# Exploring substitutions in a minibinder against a MoaD/ThiS family protein

The target is a MoaD/ThiS family protein from the Terrabacteria group.

Target sequence: MNVRVYATLRPIVGGKEAQLTTGAGDTFRQMIEEMITRWPELKREFFDSNGELRSNIHIFLNGRDVRYLGGLDTTIPENADVCIFPPVGGGMPR

Starting minibinder sequence: QKTEEELKKEIILAMSVFLQIMSLLAIGIDEPDESFEYLAKQAEYHLEKIKELYKEMGKQSDDIDEDLQDMYEFALRMFQNLEKELKEKQQ

Nothing here has been measured: all structures and outcomes are computed predictions.

## Trial 1: Ser16

The variant with glycine in place of Ser16 is predicted to be a better binder than the starting design. Ser16, in the binder's first helix, rests against the target's Val88, which glycine only grazes. Elsewhere, binder Met71 reaches target Tyr6, while binder Ser23 gives up a hydrogen bond to target His58 and contact with target Tyr68. Removing a polar group beside a hydrophobic valine may let the binder settle differently. This variant becomes the template, the best design so far, on which further substitutions are made.

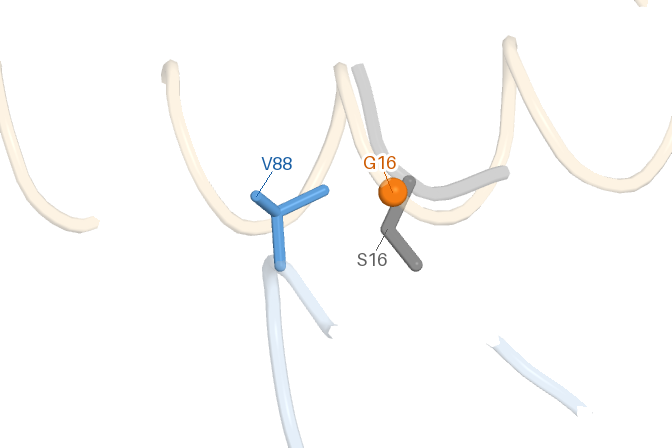
Glycine in place of Ser16 near target Val88, with the old side chain in gray, the new residue in orange and the target in blue. Dashes in these pictures mark polar contacts in a single prediction; a bond that most other predictions lack is treated as absent in the text.

## Trial 2: Lys9 and Ile12

Consider arginine in place of Lys9 and leucine in place of Ile12, which together improve predicted binding. Both lie in the first helix, where position 9 makes no lasting target contact with either side chain. Ile12 leans on the target's Val88, whereas leucine just brushes Val88 and Gly89. Binder Met71 also gains contact with target Ala7. Neither substitution can be credited alone, and both enter the template.

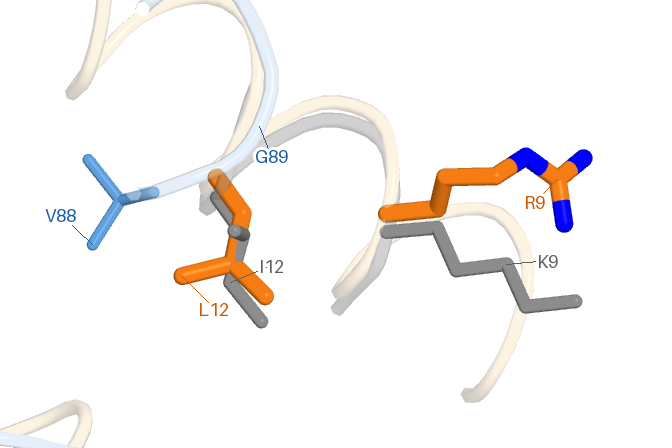
Leucine in place of Ile12 and arginine in place of Lys9, with target Val88 and Gly89.

## Trial 3: Leu13 and Met71

With glutamine in place of Leu13 and tryptophan in place of Met71, the binder is expected to hold the target far more loosely than the template does. Leu13 normally touches the target's Gly89, and Met71, in the third helix, nestles against the target's Tyr6, Ala7 and Phe85. The variant cannot be placed reliably, so its contacts are unknown. A rigid tryptophan may be too bulky for a space that suits flexible methionine. The template stays.

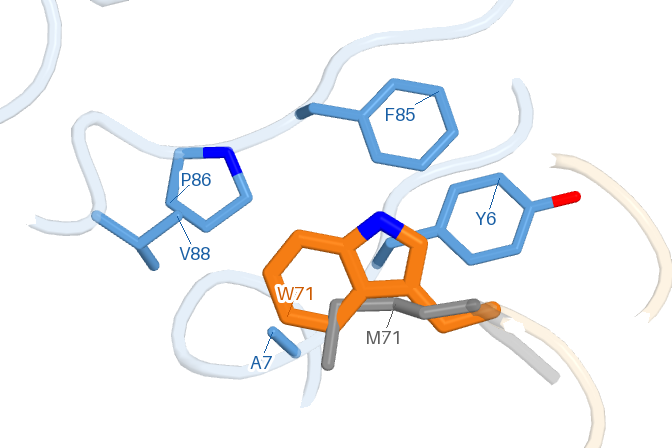
Tryptophan in place of Met71, with target Tyr6, Ala7 and Phe85.

## Trial 4: Asp67

Glutamate in place of Asp67 gives a loss in predicted affinity. From the third helix, aspartate forms a salt bridge with the target's Arg10. Glutamate touches target Arg10 and Ala7 and hydrogen-bonds to the Ala7 backbone, but lacks the bridge. The charge is the same, so the extra length probably misplaces it. Asp67 is retained.

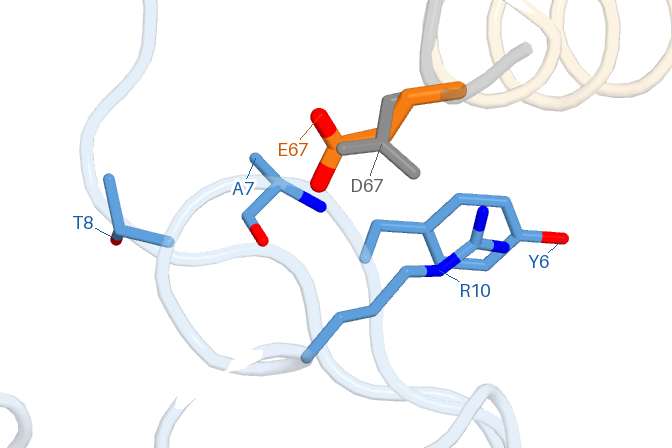
Glutamate in place of Asp67, with target Ala7 and Arg10.

## Trial 5: Leu13 and Glu66

According to the structural model, asparagine in place of Leu13 and glutamine in place of Glu66 leave binding about the same. Position 13 trades contact with target Gly89 for a hydrogen bond to the backbone of target Gly90. Glu66, in the third helix, forms a salt bridge with target Lys16, while neutral glutamine only skims the target's Lys16 and Arg10. The gain and loss may cancel, or both may matter little. Neither substitution is kept.

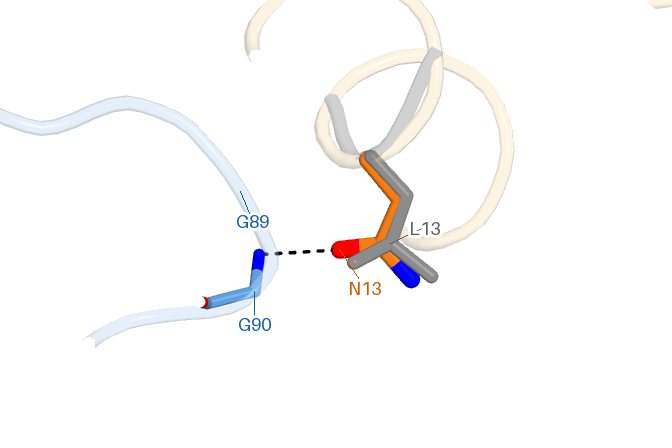
Asparagine in place of Leu13, with target Gly89 and Gly90.

## Trial 6: Glu66 and Asp67

The variant with lysine in place of Glu66 and asparagine in place of Asp67 is predicted to be a far worse binder than the template. The original acids pair with the target's Lys16 and Arg10, and the variant finds no dependable binding position. Reversing one charge and removing the other probably spoils the match to this positive patch. Both acids remain.

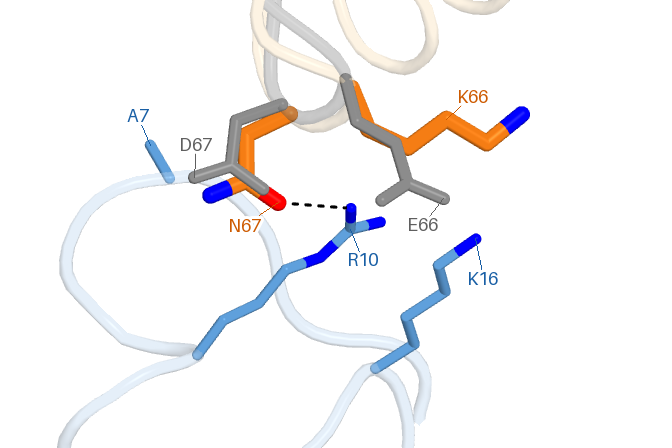
Asparagine in place of Asp67 and lysine in place of Glu66, with target Ala7, Arg10 and Lys16.

## Trial 7: Asp70

Consider arginine in place of Asp70, which greatly worsens predicted binding. Asp70, in the third helix, lies against the target's Tyr6 and forms salt bridges with its Arg10 and Lys16. With arginine, the arrangement of the complex is uncertain. A long, positive side chain likely turns attraction into repulsion, and Asp70 stays.

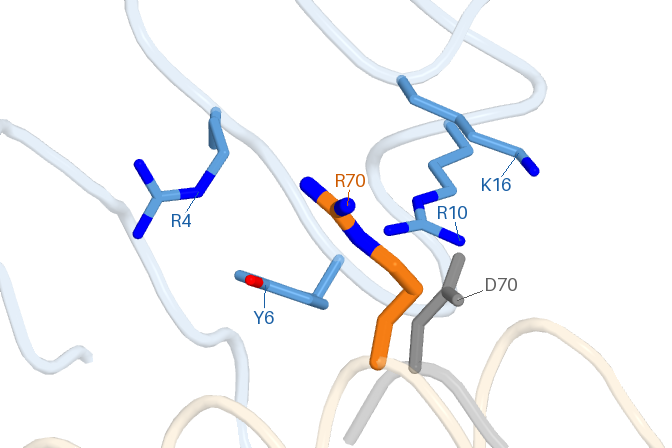
Arginine in place of Asp70, with target Tyr6, Arg10 and Lys16.

## Trial 8: Leu12 and Glu66

With tyrosine in place of both Leu12 and Glu66, the modelled binder holds on more loosely than the template. Tyr12 only grazes target Val88, and Tyr66 loses the salt bridge to target Lys16 without finding another partner. Binder Asp70 also slips off target Tyr6, and binder Met71 off target Ala7. The large rings seem to add little in return, and neither is kept.

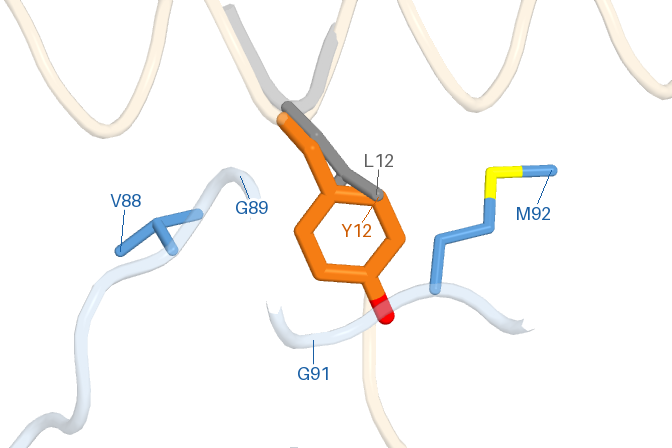
Tyrosine in place of Leu12, with target Val88 and Gly89.

## Trial 9: Gln20 and Asp67

Proline in place of Gln20 and asparagine in place of Asp67 bring a loss in computed affinity. Proline settles against target His58, which glutamine only brushes. Asn67 hydrogen-bonds to the backbone of target Ala7 and touches target Arg10, but cannot form the salt bridge. The first helix gains other contacts, including binder Met15 with target Phe85. The missing charge, proline's tendency to disrupt helices, or both may outweigh those gains. The template is unchanged.

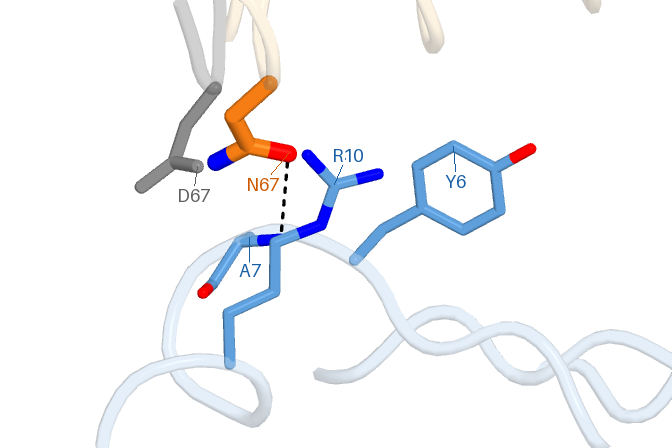
Asparagine in place of Asp67, with target Tyr6, Ala7 and Arg10.

## Trial 10: Glu66 and Phe74

In the prediction, glutamine in place of Glu66 and histidine in place of Phe74 sharply decrease binding. Phe74, in the third helix, covers the target's Phe60, Cys83 and Phe85, and the variant yields no trustworthy complex. Gln66 is tolerated in trial 5, albeit with a different partner, so suspicion falls on histidine, which may sacrifice hydrophobic contact without a strong interaction to replace it. Both are set aside.

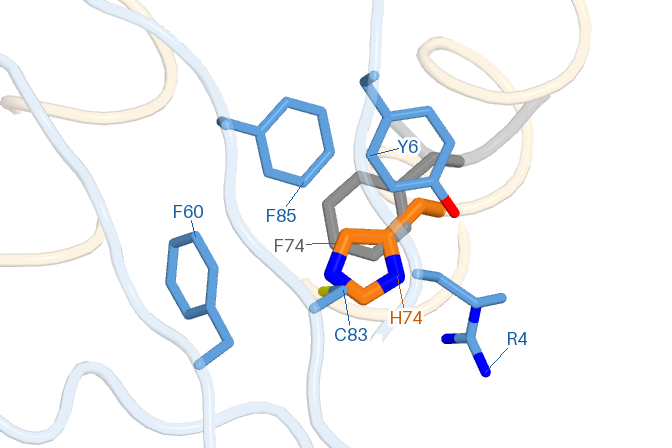
Histidine in place of Phe74, with target Phe60, Cys83 and Phe85.

## Trial 11: Leu19 and Met78

The variant with methionine in place of Leu19 and phenylalanine in place of Met78 is predicted to bind far worse than the template. Leu19, in the first helix, presses on the target's Phe60 and Phe85, but methionine keeps only Phe85. In the third helix, Phe78 preserves contact with target Phe60 and adds target Gly63. All these side chains are hydrophobic, which suggests that shape matters on this aromatic surface. The template stands.

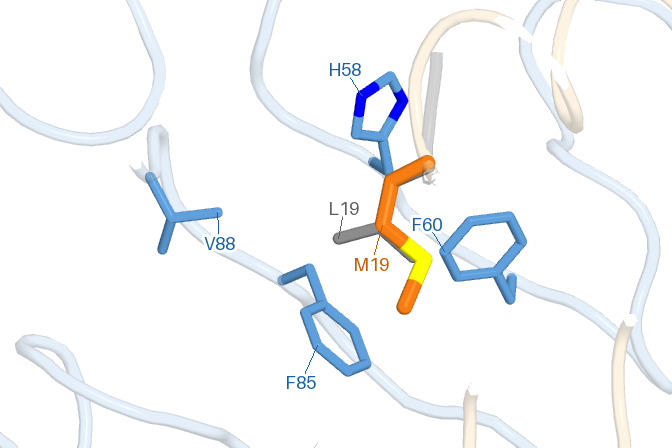
Methionine in place of Leu19, with target His58, Phe60 and Phe85.

## Trial 12: Glu37 and Phe74

Consider lysine in place of Glu37 and glutamate in place of Phe74, which together improve predicted binding. Position 37, in the second helix, has no stable target contact before or after. Glu74 loses phenylalanine's contact with the target's Phe60 but keeps Cys83 and Phe85. It adds a salt bridge to target Arg4, and both touches and hydrogen-bonds to target Tyr6. Binder Asp67 also gains a hydrogen bond to the backbone of target Ala7.

An acid can plausibly use the polar rim of this hydrophobic patch in a way that histidine cannot, although Lys37 may also contribute. Both substitutions join the template.

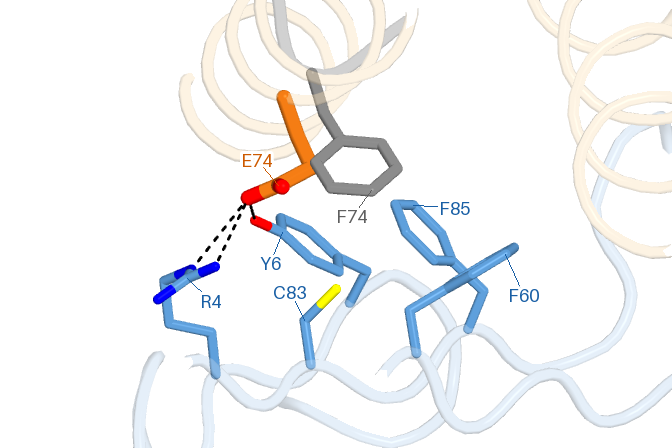
Glutamate in place of Phe74, with target Arg4, Tyr6, Cys83 and Phe85.

## Trial 13: Ala26 and Arg77

With methionine in place of Ala26 and lysine in place of Arg77, the binder is expected to grip more loosely than the new template. Ala26, at the end of the first helix, touches the target's Arg64 and Tyr68. Met26 hydrogen-bonds to Arg64 through its backbone but leaves Tyr68, and binder Asp30 loses its salt bridge to Arg64. Lys77 gains a bridge to target Asp81 yet, like arginine, sits near the positive target Arg4. The losses around position 26 may dominate, and neither substitution is adopted.

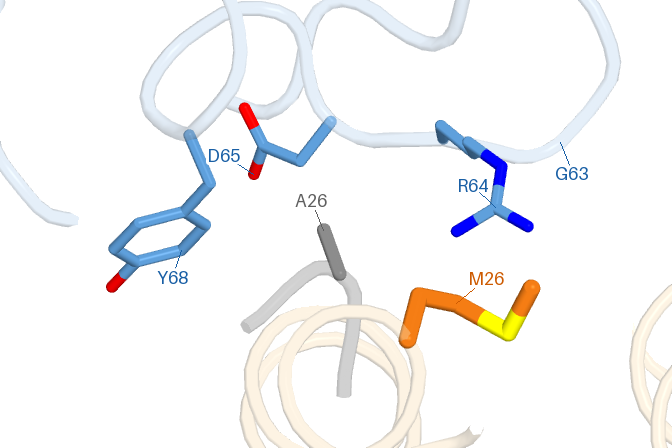
Methionine in place of Ala26, with target Arg64 and Tyr68.

## Trial 14: Ile27

Alanine in place of Ile27 causes a large loss in predicted affinity. This loop position touches target Tyr68 with either side chain, but neighbouring binder Ala26 now loses that ring, and binder Asp67 loses its hydrogen bond to target Ala7. Isoleucine's larger hydrophobic surface probably helps seat this end of the binder, and it stays.

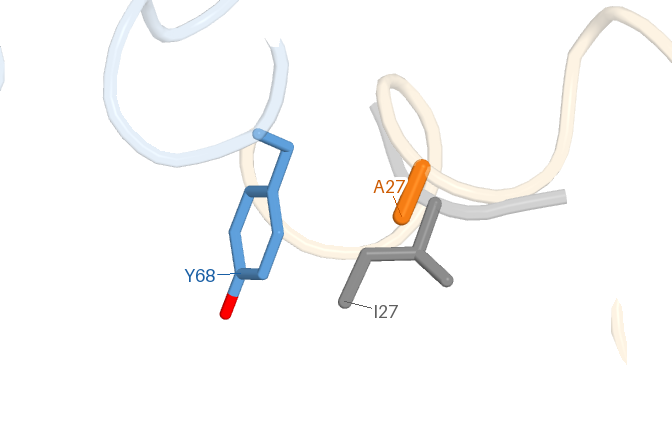
Alanine in place of Ile27, with target Tyr68.

## Trial 15: Ser23 and Met78

According to the model, alanine in place of Ser23 and leucine in place of Met78 decrease binding. Ser23, in the first helix, hydrogen-bonds to target Asp65. Alanine touches the target's Asp65 and Tyr68 but has no hydroxyl for that bond. Leu78 keeps contact with target Phe60 and adds target Gly63. The lost hydrogen bond is a plausible cause, though leucine may share responsibility. The pair is dropped.

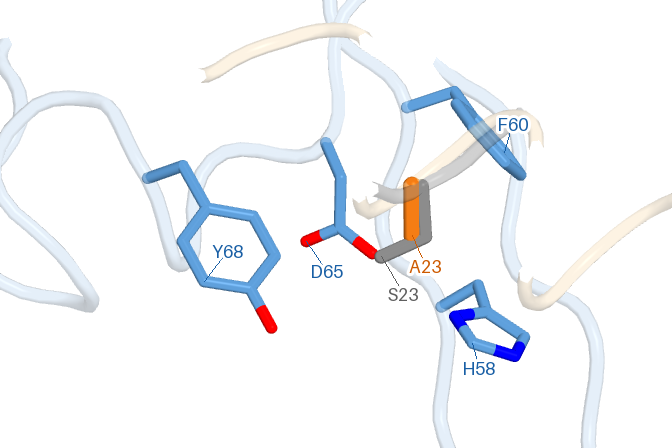
Alanine in place of Ser23, with target Asp65 and Tyr68.

## Trial 16: Leu12 and Ser23

The variant with histidine in place of Leu12 and asparagine in place of Ser23 is computed to be a far worse binder. In the current template, Leu12 makes a backbone-to-backbone hydrogen bond with target Gly89. Histidine loses it and merely skims target Val88. Asn23 preserves the hydrogen bond to target Asp65 and reaches target Tyr68, but binder Ala26 leaves Tyr68 and binder Met15 leaves Val88. The first helix may fit less well at both sites, and the template is retained.

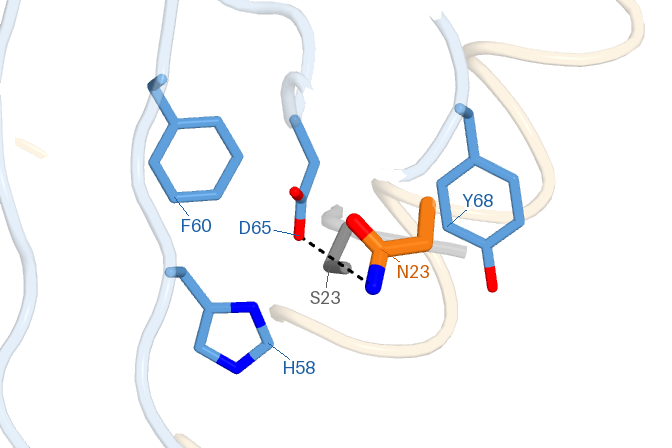
Asparagine in place of Ser23, with target Asp65 and Tyr68.

## Trial 17: Ser23 and Ala26

Consider alanine in place of Ser23 and methionine in place of Ala26, which worsen predicted binding. The hydrogen bond to target Asp65 disappears again. Met26 again gains a backbone hydrogen bond to target Arg64 and leaves target Tyr68, while binder Asp30 loses its bridge to Arg64. The repetition suggests that these contact changes follow from the substitutions themselves, though their separate costs remain unknown. Neither is carried forward.

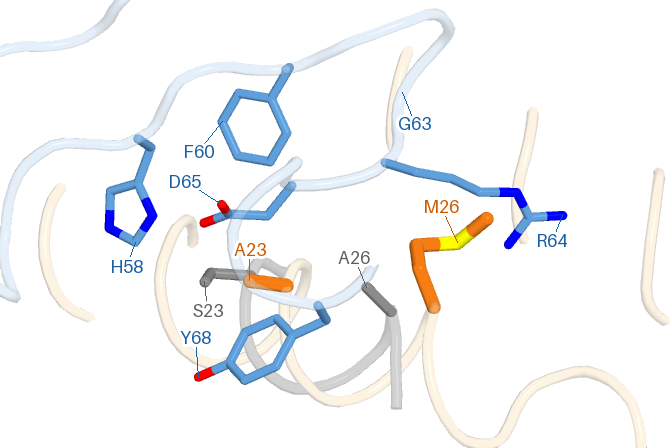
Alanine in place of Ser23 and methionine in place of Ala26, with target Arg64, Asp65 and Tyr68.

## Trial 18: Met71

With threonine in place of Met71, the binder is predicted to hold on far more loosely than the template. Methionine spans the target's Tyr6 and Phe85, while threonine reaches only Phe85, and binder Asp67 loses its hydrogen bond to target Ala7. Together with the tryptophan variant, this suggests a site that needs reach without great bulk. Met71 remains.

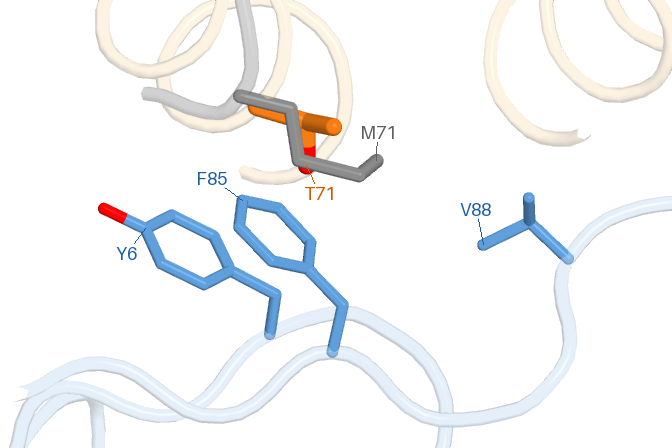
Threonine in place of Met71, with target Tyr6, Phe85 and Val88.

## Trial 19: Gly28

Leucine in place of Gly28 produces a large loss in modelled affinity. Neither residue at this loop position stays in touch with the target, so direct contacts do not explain the result. Nearby, binder Ala26 loses target Tyr68 and binder Asp30 loses its bridge to target Arg64, although binder Leu19 and Ser23 gain contact with target His58. Glycine may permit a loop shape that leucine resists, and it is kept.

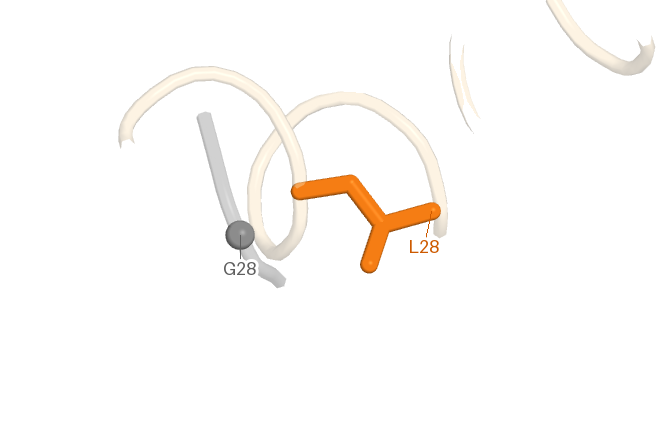
Leucine in place of Gly28, with no target residue close enough to be drawn.

## The final design

The best design overall comes from trial 12 and is predicted to bind far better than the start, with a confidently modelled interface. It carries arginine in place of Lys9, leucine in place of Ile12, glycine in place of Ser16, lysine in place of Glu37 and glutamate in place of Phe74.

Final sequence: QKTEEELKREILLAMGVFLQIMSLLAIGIDEPDESFKYLAKQAEYHLEKIKELYKEMGKQSDDIDEDLQDMYEEALRMFQNLEKELKEKQQ

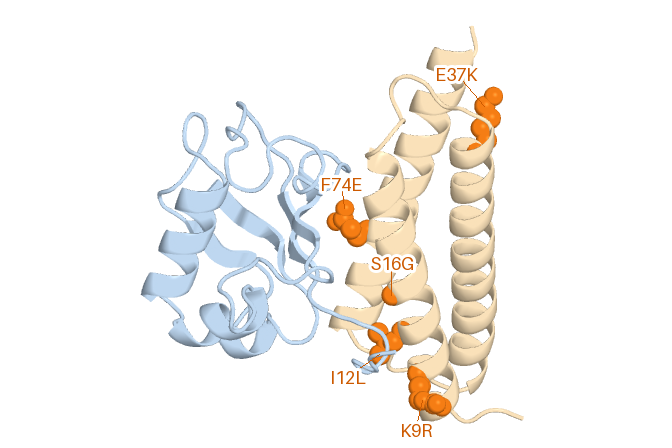
The final complex, with the target in pale blue, the binder in pale orange and side chains that differ from the start as orange spheres.

## What this target wants from a binder

The predictions favor acids along the binder's third helix, facing the target's Arg4, Arg10 and Lys16: aspartate at 67 and 70, and glutamate at 74. Binder Glu66 appears more negotiable. For the target's aromatic surface of Tyr6, Phe60 and Phe85, they favor well-fitted hydrophobic side chains, namely binder Leu19, Met71 and Met78.

Near the target's Val88 and Gly89, the preferred binder has leucine at 12 and glycine at 16. Near the target's Arg64, Asp65 and Tyr68, it has a small hydroxyl at 23, alanine at 26 and a larger hydrophobic residue at 27, with its Asp30 and Glu85 pairing with target Arg64.

The predictions argue against positive charge at binder position 70, a longer acid at 67, short side chains at 27 or 71, and bulk in place of the loop's Gly28.